# Side-chain swaps in a nanobody against an alcohol dehydrogenase-like domain

A strand isoleucine, offering both a backbone to pair with and a hydrophobic side chain to cover, marks this site on an alcohol dehydrogenase-like N-terminal domain-containing protein from Pseudomonadota.

Target sequence: MELRAEIEKTGSPDVIQLKPFTLEAPGPGQVLVRHKAIGVNYTDVYYRNGTYPQASLPGKLGHEAAGVVEAIGQGVSNVKEGDRVAYVVASPGCYSTARIISADVLLKNST

Starting nanobody (VHH): QVQLVESGGGLVQPGGSLRLSCAASGSTYFLYVRGWYRQAPGKQRELVAHITSNGITDYADSVKGRFTISRDNAKNTVYLQMNSLKPEDTAVYYCNEYGFSYDSSRNVLLVSDPSWGQGTQVTVSS

The two are predicted to dock like this:
């Protein structure tokens, strides 16, 4: 079961809801990253409280994470299953147990 | 680091009731889900019910209307009220918890593998 933080409206911290969601297989050029650590930034608060507009509702939170590549889509050659990776993206959604993301944003972690 | 202890299992007749408890100790997650799973002999472990840190519940279709999951935050304990029990409900019932804990030293949420209890036996037979 996968979980992510969502908001149905902007507001105080109480608007954050942890919801189950289903991940599909990664498409071409994409990977599934199993998150181990999720970056917390002040911009996450701004998206929650409405200082920054949400692109859509229900909204998501978080722009950076680190974890392990669990699956790769067609055409991915820069990482493989089991690789430790980190990434930063403009689109929110990192407050989750796992995420599908473009392989191009991944940084391979040697440690 | 969360330790989970289940209790409340036992032998009950069909149509009877039991209340399971899952007490947690150690570090608690910032955002989490605590759930009940069950495993009958020779079968895969299946989800029965879960409750999130903000109180959202969900149930397997086979138990809807008969089972209720709830939480007492002061005791850090989650309950499963099982009513109208059937022989098909016979299984070992396991509690788990997973989610995000906050690490202030690195300013990150940590995601870890689920913590599991040791299980409690429920037997429904006449």
């Amino acid at each position: 079961m996968e979980l992510r933080a969502e908001i149905e409206k902007t507001g105080s911290p109480d608007v954050i809801q942890l919801k189950p969601f289903t991940l599909e297989a990664p498409g071409p050029g994409q990977v599934l990253v199993r998150h181990k650590a999720i970056g917390v930034n002040y911009t996450d608060v701004y998206y929650r409280n409405g200082t920054y507009p949400q692109a859509s509702l229900p909204g998501k939170l978080g722009h950076e994470a680190a974890g392990v590549v669990e699956a790769i889509g067609q055409g991915v050659s820069n990482v493989k299953e089991g690789d430790r990776v980190a990434y930063v993206v403009a689109s929110p959604g990192c407050y989750s147990t796992a995420r599908i993301i473009s392989a191009d944003v991944l940084l391979k972690n040697s440690t | 680091q969360v330790q989970l202890v289940e209790s409340g299992g036992g032998l009950v007749q069909p149509g009877g009731s039991l209340r399971l408890s899952c007490a947690a100790s150690g570090s608690t997650y910032f955002l989490y889900v605590r759930g009940w799973y069950r495993q009958a002999p020779g079968k895969q472990r299946e989800l029965v019910a879960h409750i999130t840190s903000n109180g959202i519940t969900d149930y397997a279709d086979s138990v809807k209307g008969r089972f209720t999951i709830s939480r007492d935050n002061a005791k850090n304990t989650v309950y499963l009220q099982m009513n109208s029990l059937k022989p098909e409900d016979t299984a070992v019932y396991y509690c788990n918890e997973y989610g995000f804990s906050y690490d202030s030293s690195r300013n990150v949420l940590l995601v870890s593998d689920p913590s599991w209890g040791q299980g409690t036996q429920v037997t429904v037979s006449s």

That isoleucine is target I38. Numbering runs sequentially along each chain and follows no antibody scheme. All structures and outcomes here come from computational prediction, and none has been measured. Each round swaps binder residues in the parent sequence, meaning the best design so far, and only rounds expected to help are carried forward.

## Round 1: Y102->F and L109->I

Y102->F with L109->I is expected to make little difference. Both sit in CDR3, where F102 still rests on target V40, and I109 keeps the backbone hydrogen bond to target I38 and the packing against I38, V40 and Y95. These conservative swaps appear to preserve the local fit.

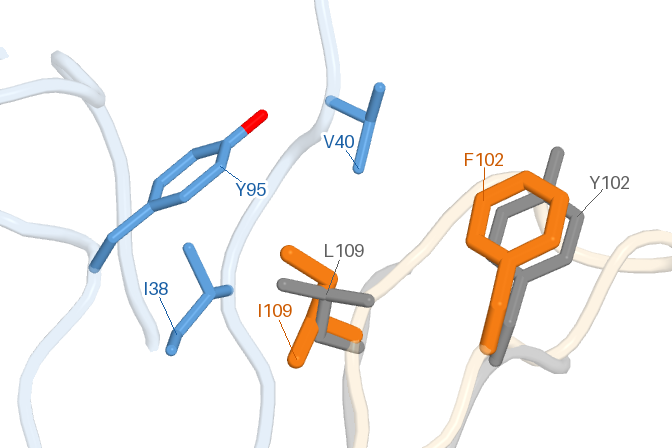
L109->I and Y102->F, with old side chains in gray, new ones in orange, and target I38, V40 and Y95 in blue. Each close-up shows one of several predicted models, with close polar atoms joined by dashes; the description keeps to bonds found in a majority of the models.

## Round 2: I56->V and L109->A

Pairing I56->V with L109->A is expected to hurt badly. The variant cannot be placed reliably on the target. In the parent, I56 of CDR2 only grazes target Q17, whereas L109 covers target I38, V40 and Y95, so lost hydrophobic bulk at 109 is the likelier cause.

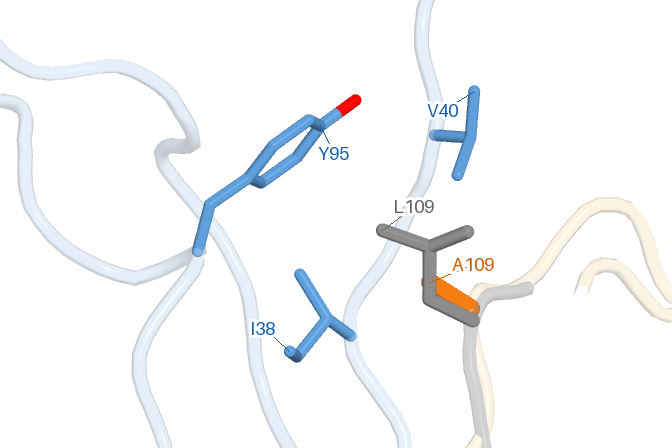
L109->A beside target I38, V40 and Y95.

## Round 3: V33->G and L109->I

Together, V33->G and L109->I are expected to help, and both enter the parent sequence. Glycine in CDR1 gives up most of valine's contact with target L3, while I109 retains leucine's contacts. Binder H50 now reaches target L3, binder L47 meets target M1, and binder T52 bonds to the target L18 backbone, although binder N54 loses its bond to target I16. Removing valine may let neighbouring residues settle closer, but neither swap is tested alone.

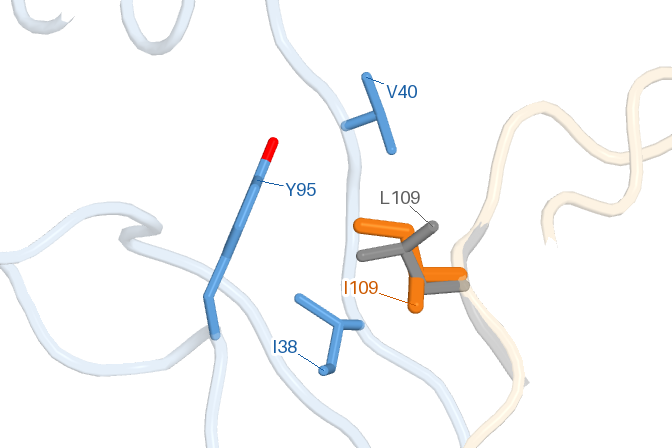
L109->I against target I38, V40 and Y95.

## Round 4: N54->L and V111->Y

N54->L plus V111->Y is expected to hurt severely, and no dependable complex emerges. In CDR2, leucine cannot reproduce asparagine's hydrogen bond to the target L18 backbone. In CDR3, tyrosine may be too large for valine's place among target H35, K36, I38 and T97.

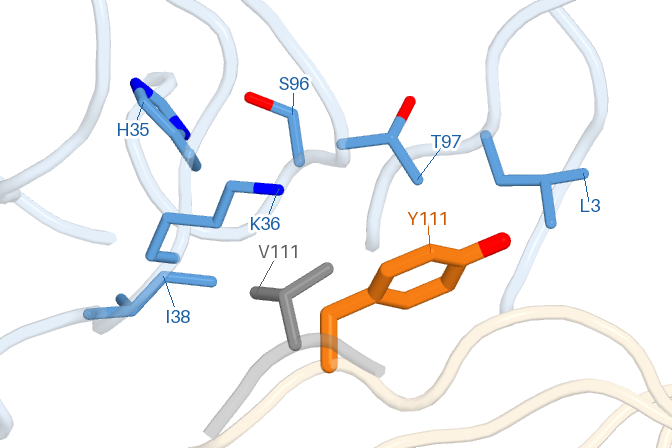
V111->Y near target H35, K36, I38 and T97.

## Round 5: F100->W and N107->H

The CDR3 swaps F100->W and N107->H are expected to hurt. W100 keeps phenylalanine's contacts with target L18, Y95, S96 and T97 and adds I38, while H107 still bonds to the target V40 backbone. Binder L31 and Y98 lose contact with target L18 and T97, respectively, so the larger ring may displace its neighbours.

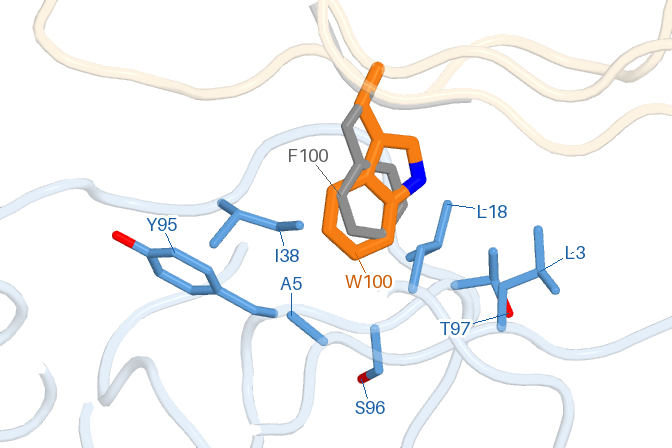
F100->W among target L18, I38, Y95, S96 and T97.

## Round 6: L31->Y and N54->M

Combining L31->Y with N54->M is expected to hurt greatly. Y31 in CDR1 lies against target L18 as leucine does. M54, however, loses the packing on target Q17 and the bond to the L18 backbone, which suggests that this strand edge prefers a polar partner. Binder F100 also leaves target Y95.

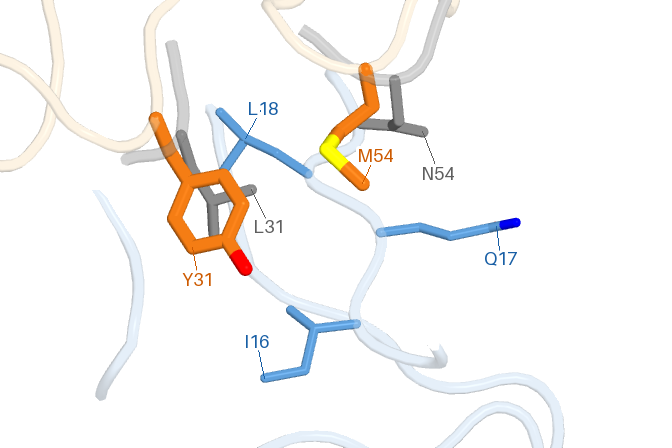
N54->M and L31->Y beside target I16, Q17 and L18.

## Round 7: I56->S and L110->I

Little change is expected from I56->S with L110->I. S56 replaces packing against target K19 with a hydrogen bond to it, plausibly an even trade, and binder H50 takes over from T52 in bonding to the target L18 backbone. Binder position 110 only skims the target with either side chain.

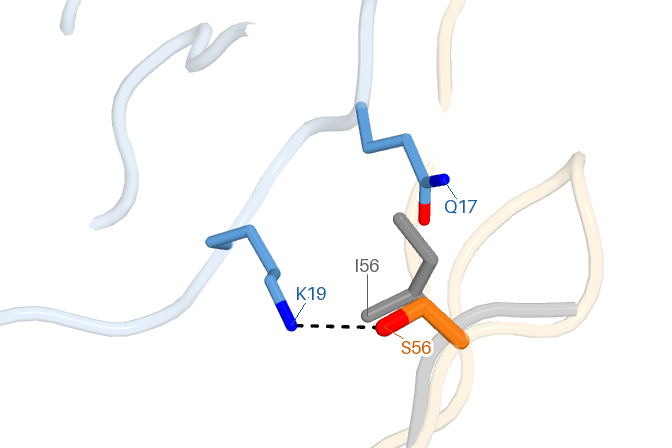
I56->S near target Q17 and K19, with the old binder laid onto the new pose.

## Round 8: F100->Y and L110->I

F100->Y alongside L110->I is expected to hurt sharply, leaving the binding mode unresolved. Since I110 is tolerated in round 7, suspicion falls on Y100. Its hydroxyl may be buried without a partner where phenylalanine meets target L18, Y95, S96 and T97.

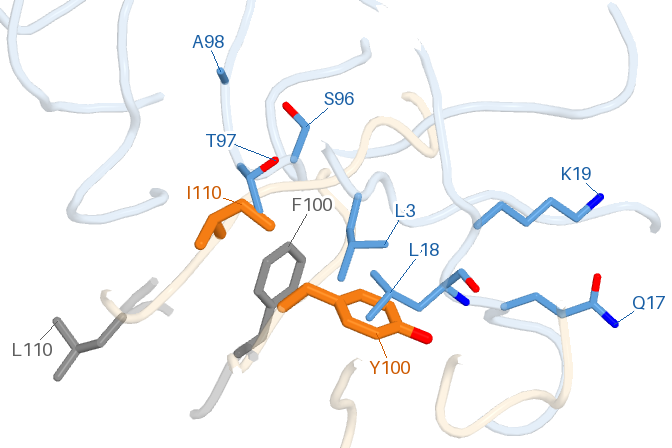
F100->Y and L110->I near target L18, S96 and T97, with the variant laid onto the parent's pose.

## Round 9: L31->F and I109->L

L31->F and the reversal I109->L are expected to hurt. Binder position 31 shifts its contact from target L18 to I16, while L109 meets the same residues as isoleucine. Uncovering target L18 or losing isoleucine's strand-favoring branched shape could each contribute.

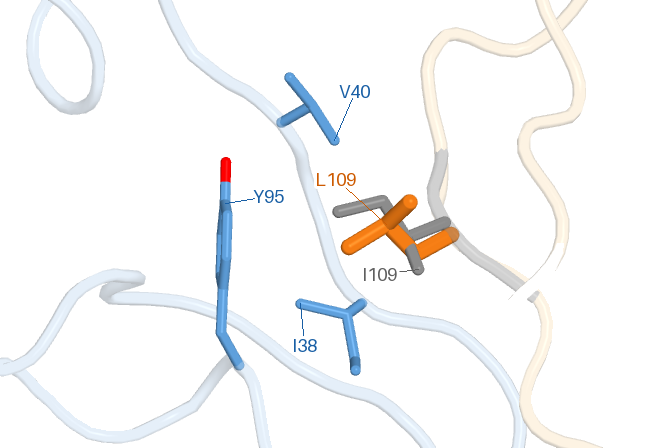
I109->L beside target I38, V40 and Y95.

## Round 10: Y98->R and N107->R

Y98->R with N107->R is expected to help, so both CDR3 arginines join the parent sequence. R98 keeps tyrosine's bond to the target M1 backbone and its contacts with L3 and T97, but stops packing against M1 and lies near the like-charged target R34. R107 bonds to target V40 through its own backbone, where asparagine also makes a hydrogen bond. These contacts do not readily explain the gain.

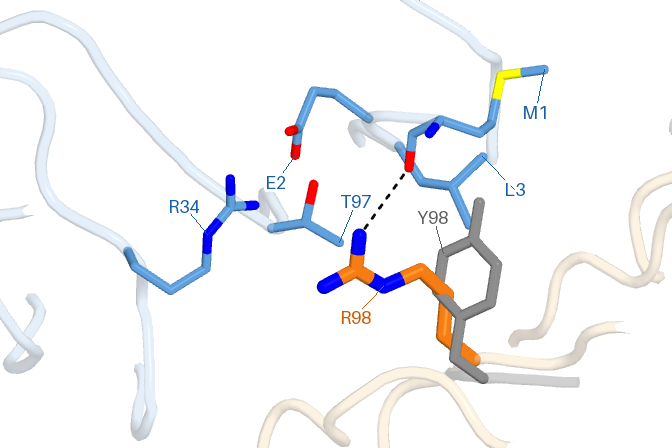
Y98->R near target M1, E2, L3, R34 and T97.

## Round 11: V111->E and D113->W

Introducing V111->E and D113->W is expected to hurt badly, with no trustworthy docking. Glutamate would put a charge where valine nestles against target H35, K36, I38 and T97. Tryptophan removes the salt bridge from binder D113 to target K36. Either change could be responsible.

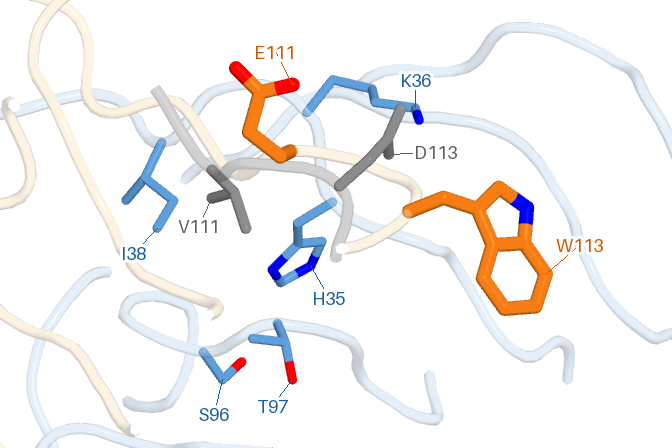
V111->E and D113->W near target H35, K36 and I38, with the variant laid onto the parent's pose.

## Round 12: N54->R and Y102->F

N54->R and Y102->F are expected to be roughly neutral. R54 gives up hydrogen bonds to the target I16 and L18 backbones but forms a salt bridge with target D14, which may compensate. F102 stays against target V40, again suggesting that the tyrosine hydroxyl is dispensable.

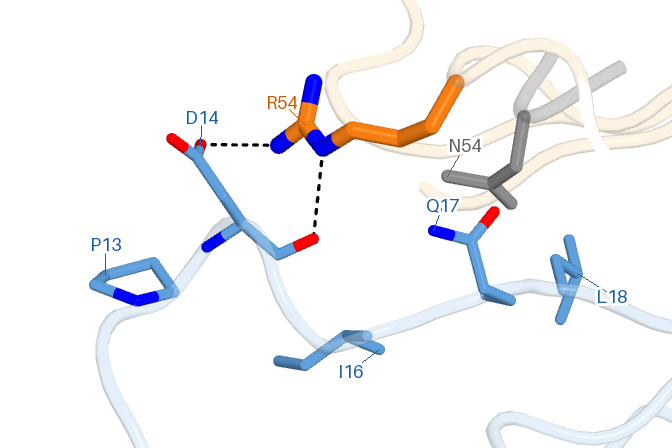
N54->R beside target D14, I16, Q17 and L18.

## Round 13: D58->E and F100->W

D58->E paired with F100->W is expected to hurt. The longer E58 in CDR2 firms up a marginal contact with target P20. W100 spreads onto target R4, A5 and I38 but leaves T97. As in round 5, tryptophan reaches more of the target yet may fit it less well.

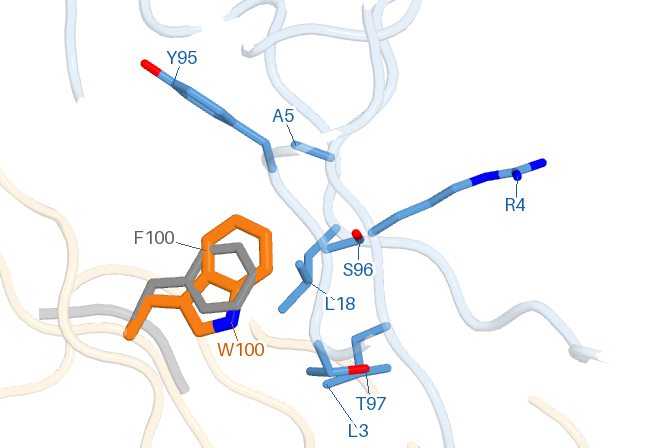
F100->W among target R4, A5, L18, Y95 and T97.

## Round 14: R107->W and V111->H

R107->W with V111->H is expected to hurt severely, and the binder's placement becomes uncertain. The bond from R107 to target V40 uses backbone atoms that tryptophan also has. Larger, polar histidine in valine's niche beside target I38 therefore seems the likelier problem.

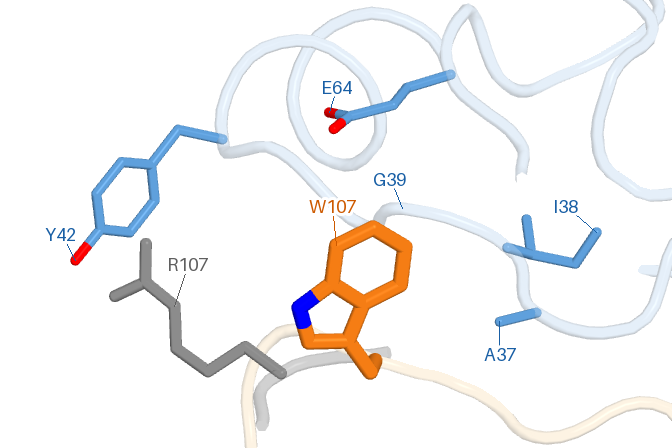
R107->W near target A37, I38, G39, Y42 and E64.

## Round 15: R98->Y and V111->L

The reversal R98->Y, made with V111->L, is expected to hurt greatly. Y98 regains its packing against target M1. L111 keeps the backbone bond to target K36 but no longer packs against that residue. Even a hydrophobic replacement may have the wrong shape here, although losing R98 could share the blame.

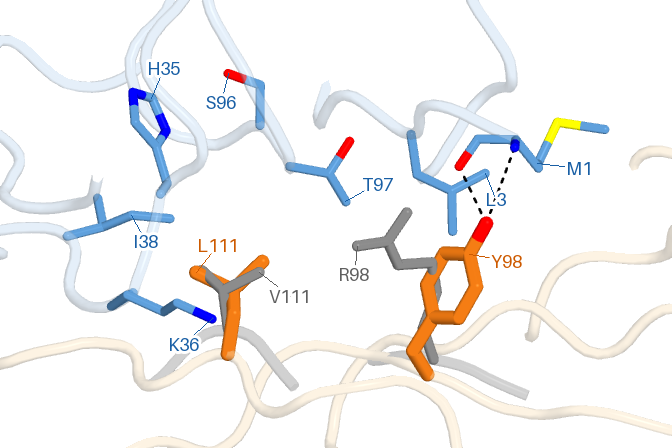
V111->L and R98->Y near target M1, L3, H35, K36, I38 and T97.

## Round 16: H50->Y and F100->L

Together, H50->Y and F100->L are expected to hurt. Y50 in CDR2 holds target M1 but trades L3 for P20. L100 merely brushes target L18 and I38 and loses Y95, S96 and T97, so it probably underfills the space that phenylalanine occupies.

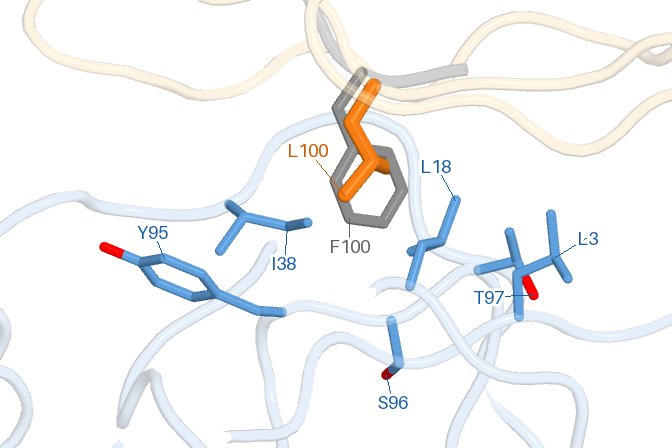
F100->L among target L18, I38, Y95, S96 and T97.

## Round 17: L31->F and V111->E

L31->F plus V111->E is expected to hurt sharply, and no credible complex is obtained. F31 may disturb leucine's contact with target L18, but its pairing in round 9 is less damaging. That points to the charge of E111 beside target I38, consistent with round 11.

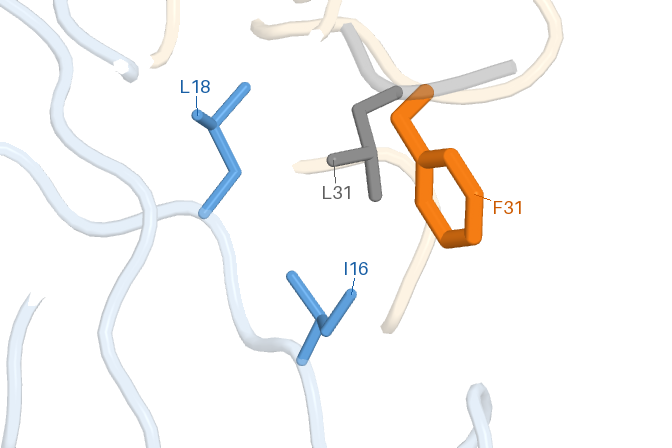
L31->F near target I16 and L18, with the variant laid onto the parent's pose.

## Round 18: R98->Y and Y102->F

R98->Y combined with Y102->F is expected to hurt. Y98 again adds packing against target M1 and F102 stays on target V40, while binder V108 slips off target I38. Because F102 is tolerated in rounds 1 and 12, arginine appears preferable at 98, for reasons its contacts leave unclear.

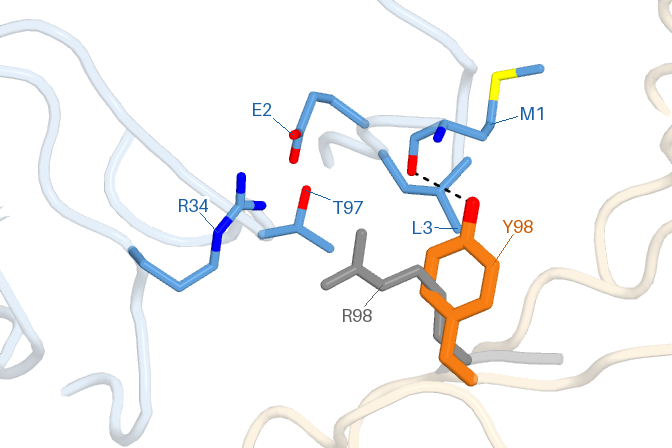
R98->Y beside target M1, E2, L3, R34 and T97.

## The final design and what the target wants

The best design comes from round 10 and carries V33->G, Y98->R, N107->R and L109->I. It is predicted to be far better than the start, with moderate confidence in its modelled interface.

Final sequence: QVQLVESGGGLVQPGGSLRLSCAASGSTYFLYGRGWYRQAPGKQRELVAHITSNGITDYADSVKGRFTISRDNAKNTVYLQMNSLKPEDTAVYYCNERGFSYDSSRRVILVSDPSWGQGTQVTVSS

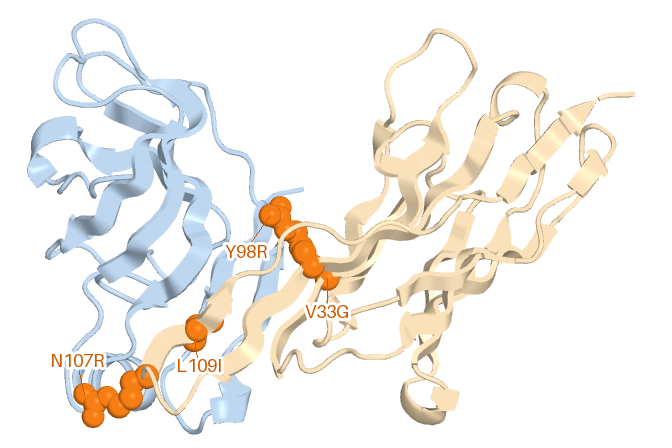
The final complex, with the target in pale blue, the binder in pale orange and side chains that differ from the start as orange spheres.

The predictions favor a CDR3 whose positions 107, 109 and 111 pair backbone to backbone with target V40, I38 and K36. The accompanying side chains should be hydrophobic and closely sized: isoleucine or perhaps leucine at 109, valine at 111 and phenylalanine at 100. Either phenylalanine or tyrosine serves at 102, and binder D113 supplies a salt bridge to target K36. Glycine at 33 and arginines at 98 and 107 belong to the favored combinations, though none is tested alone.

Along the target's I16 to K19 stretch, the models favor leucine at binder position 31 and a side chain at 54 that makes polar contacts, while 56 accepts packing or hydrogen bonding.

With the caveat that every swap comes in a pair, the predictions argue against larger or charged residues at binder position 111, alanine at 109, tyrosine, tryptophan or leucine at 100, aromatics at 31 and hydrophobic residues at 54.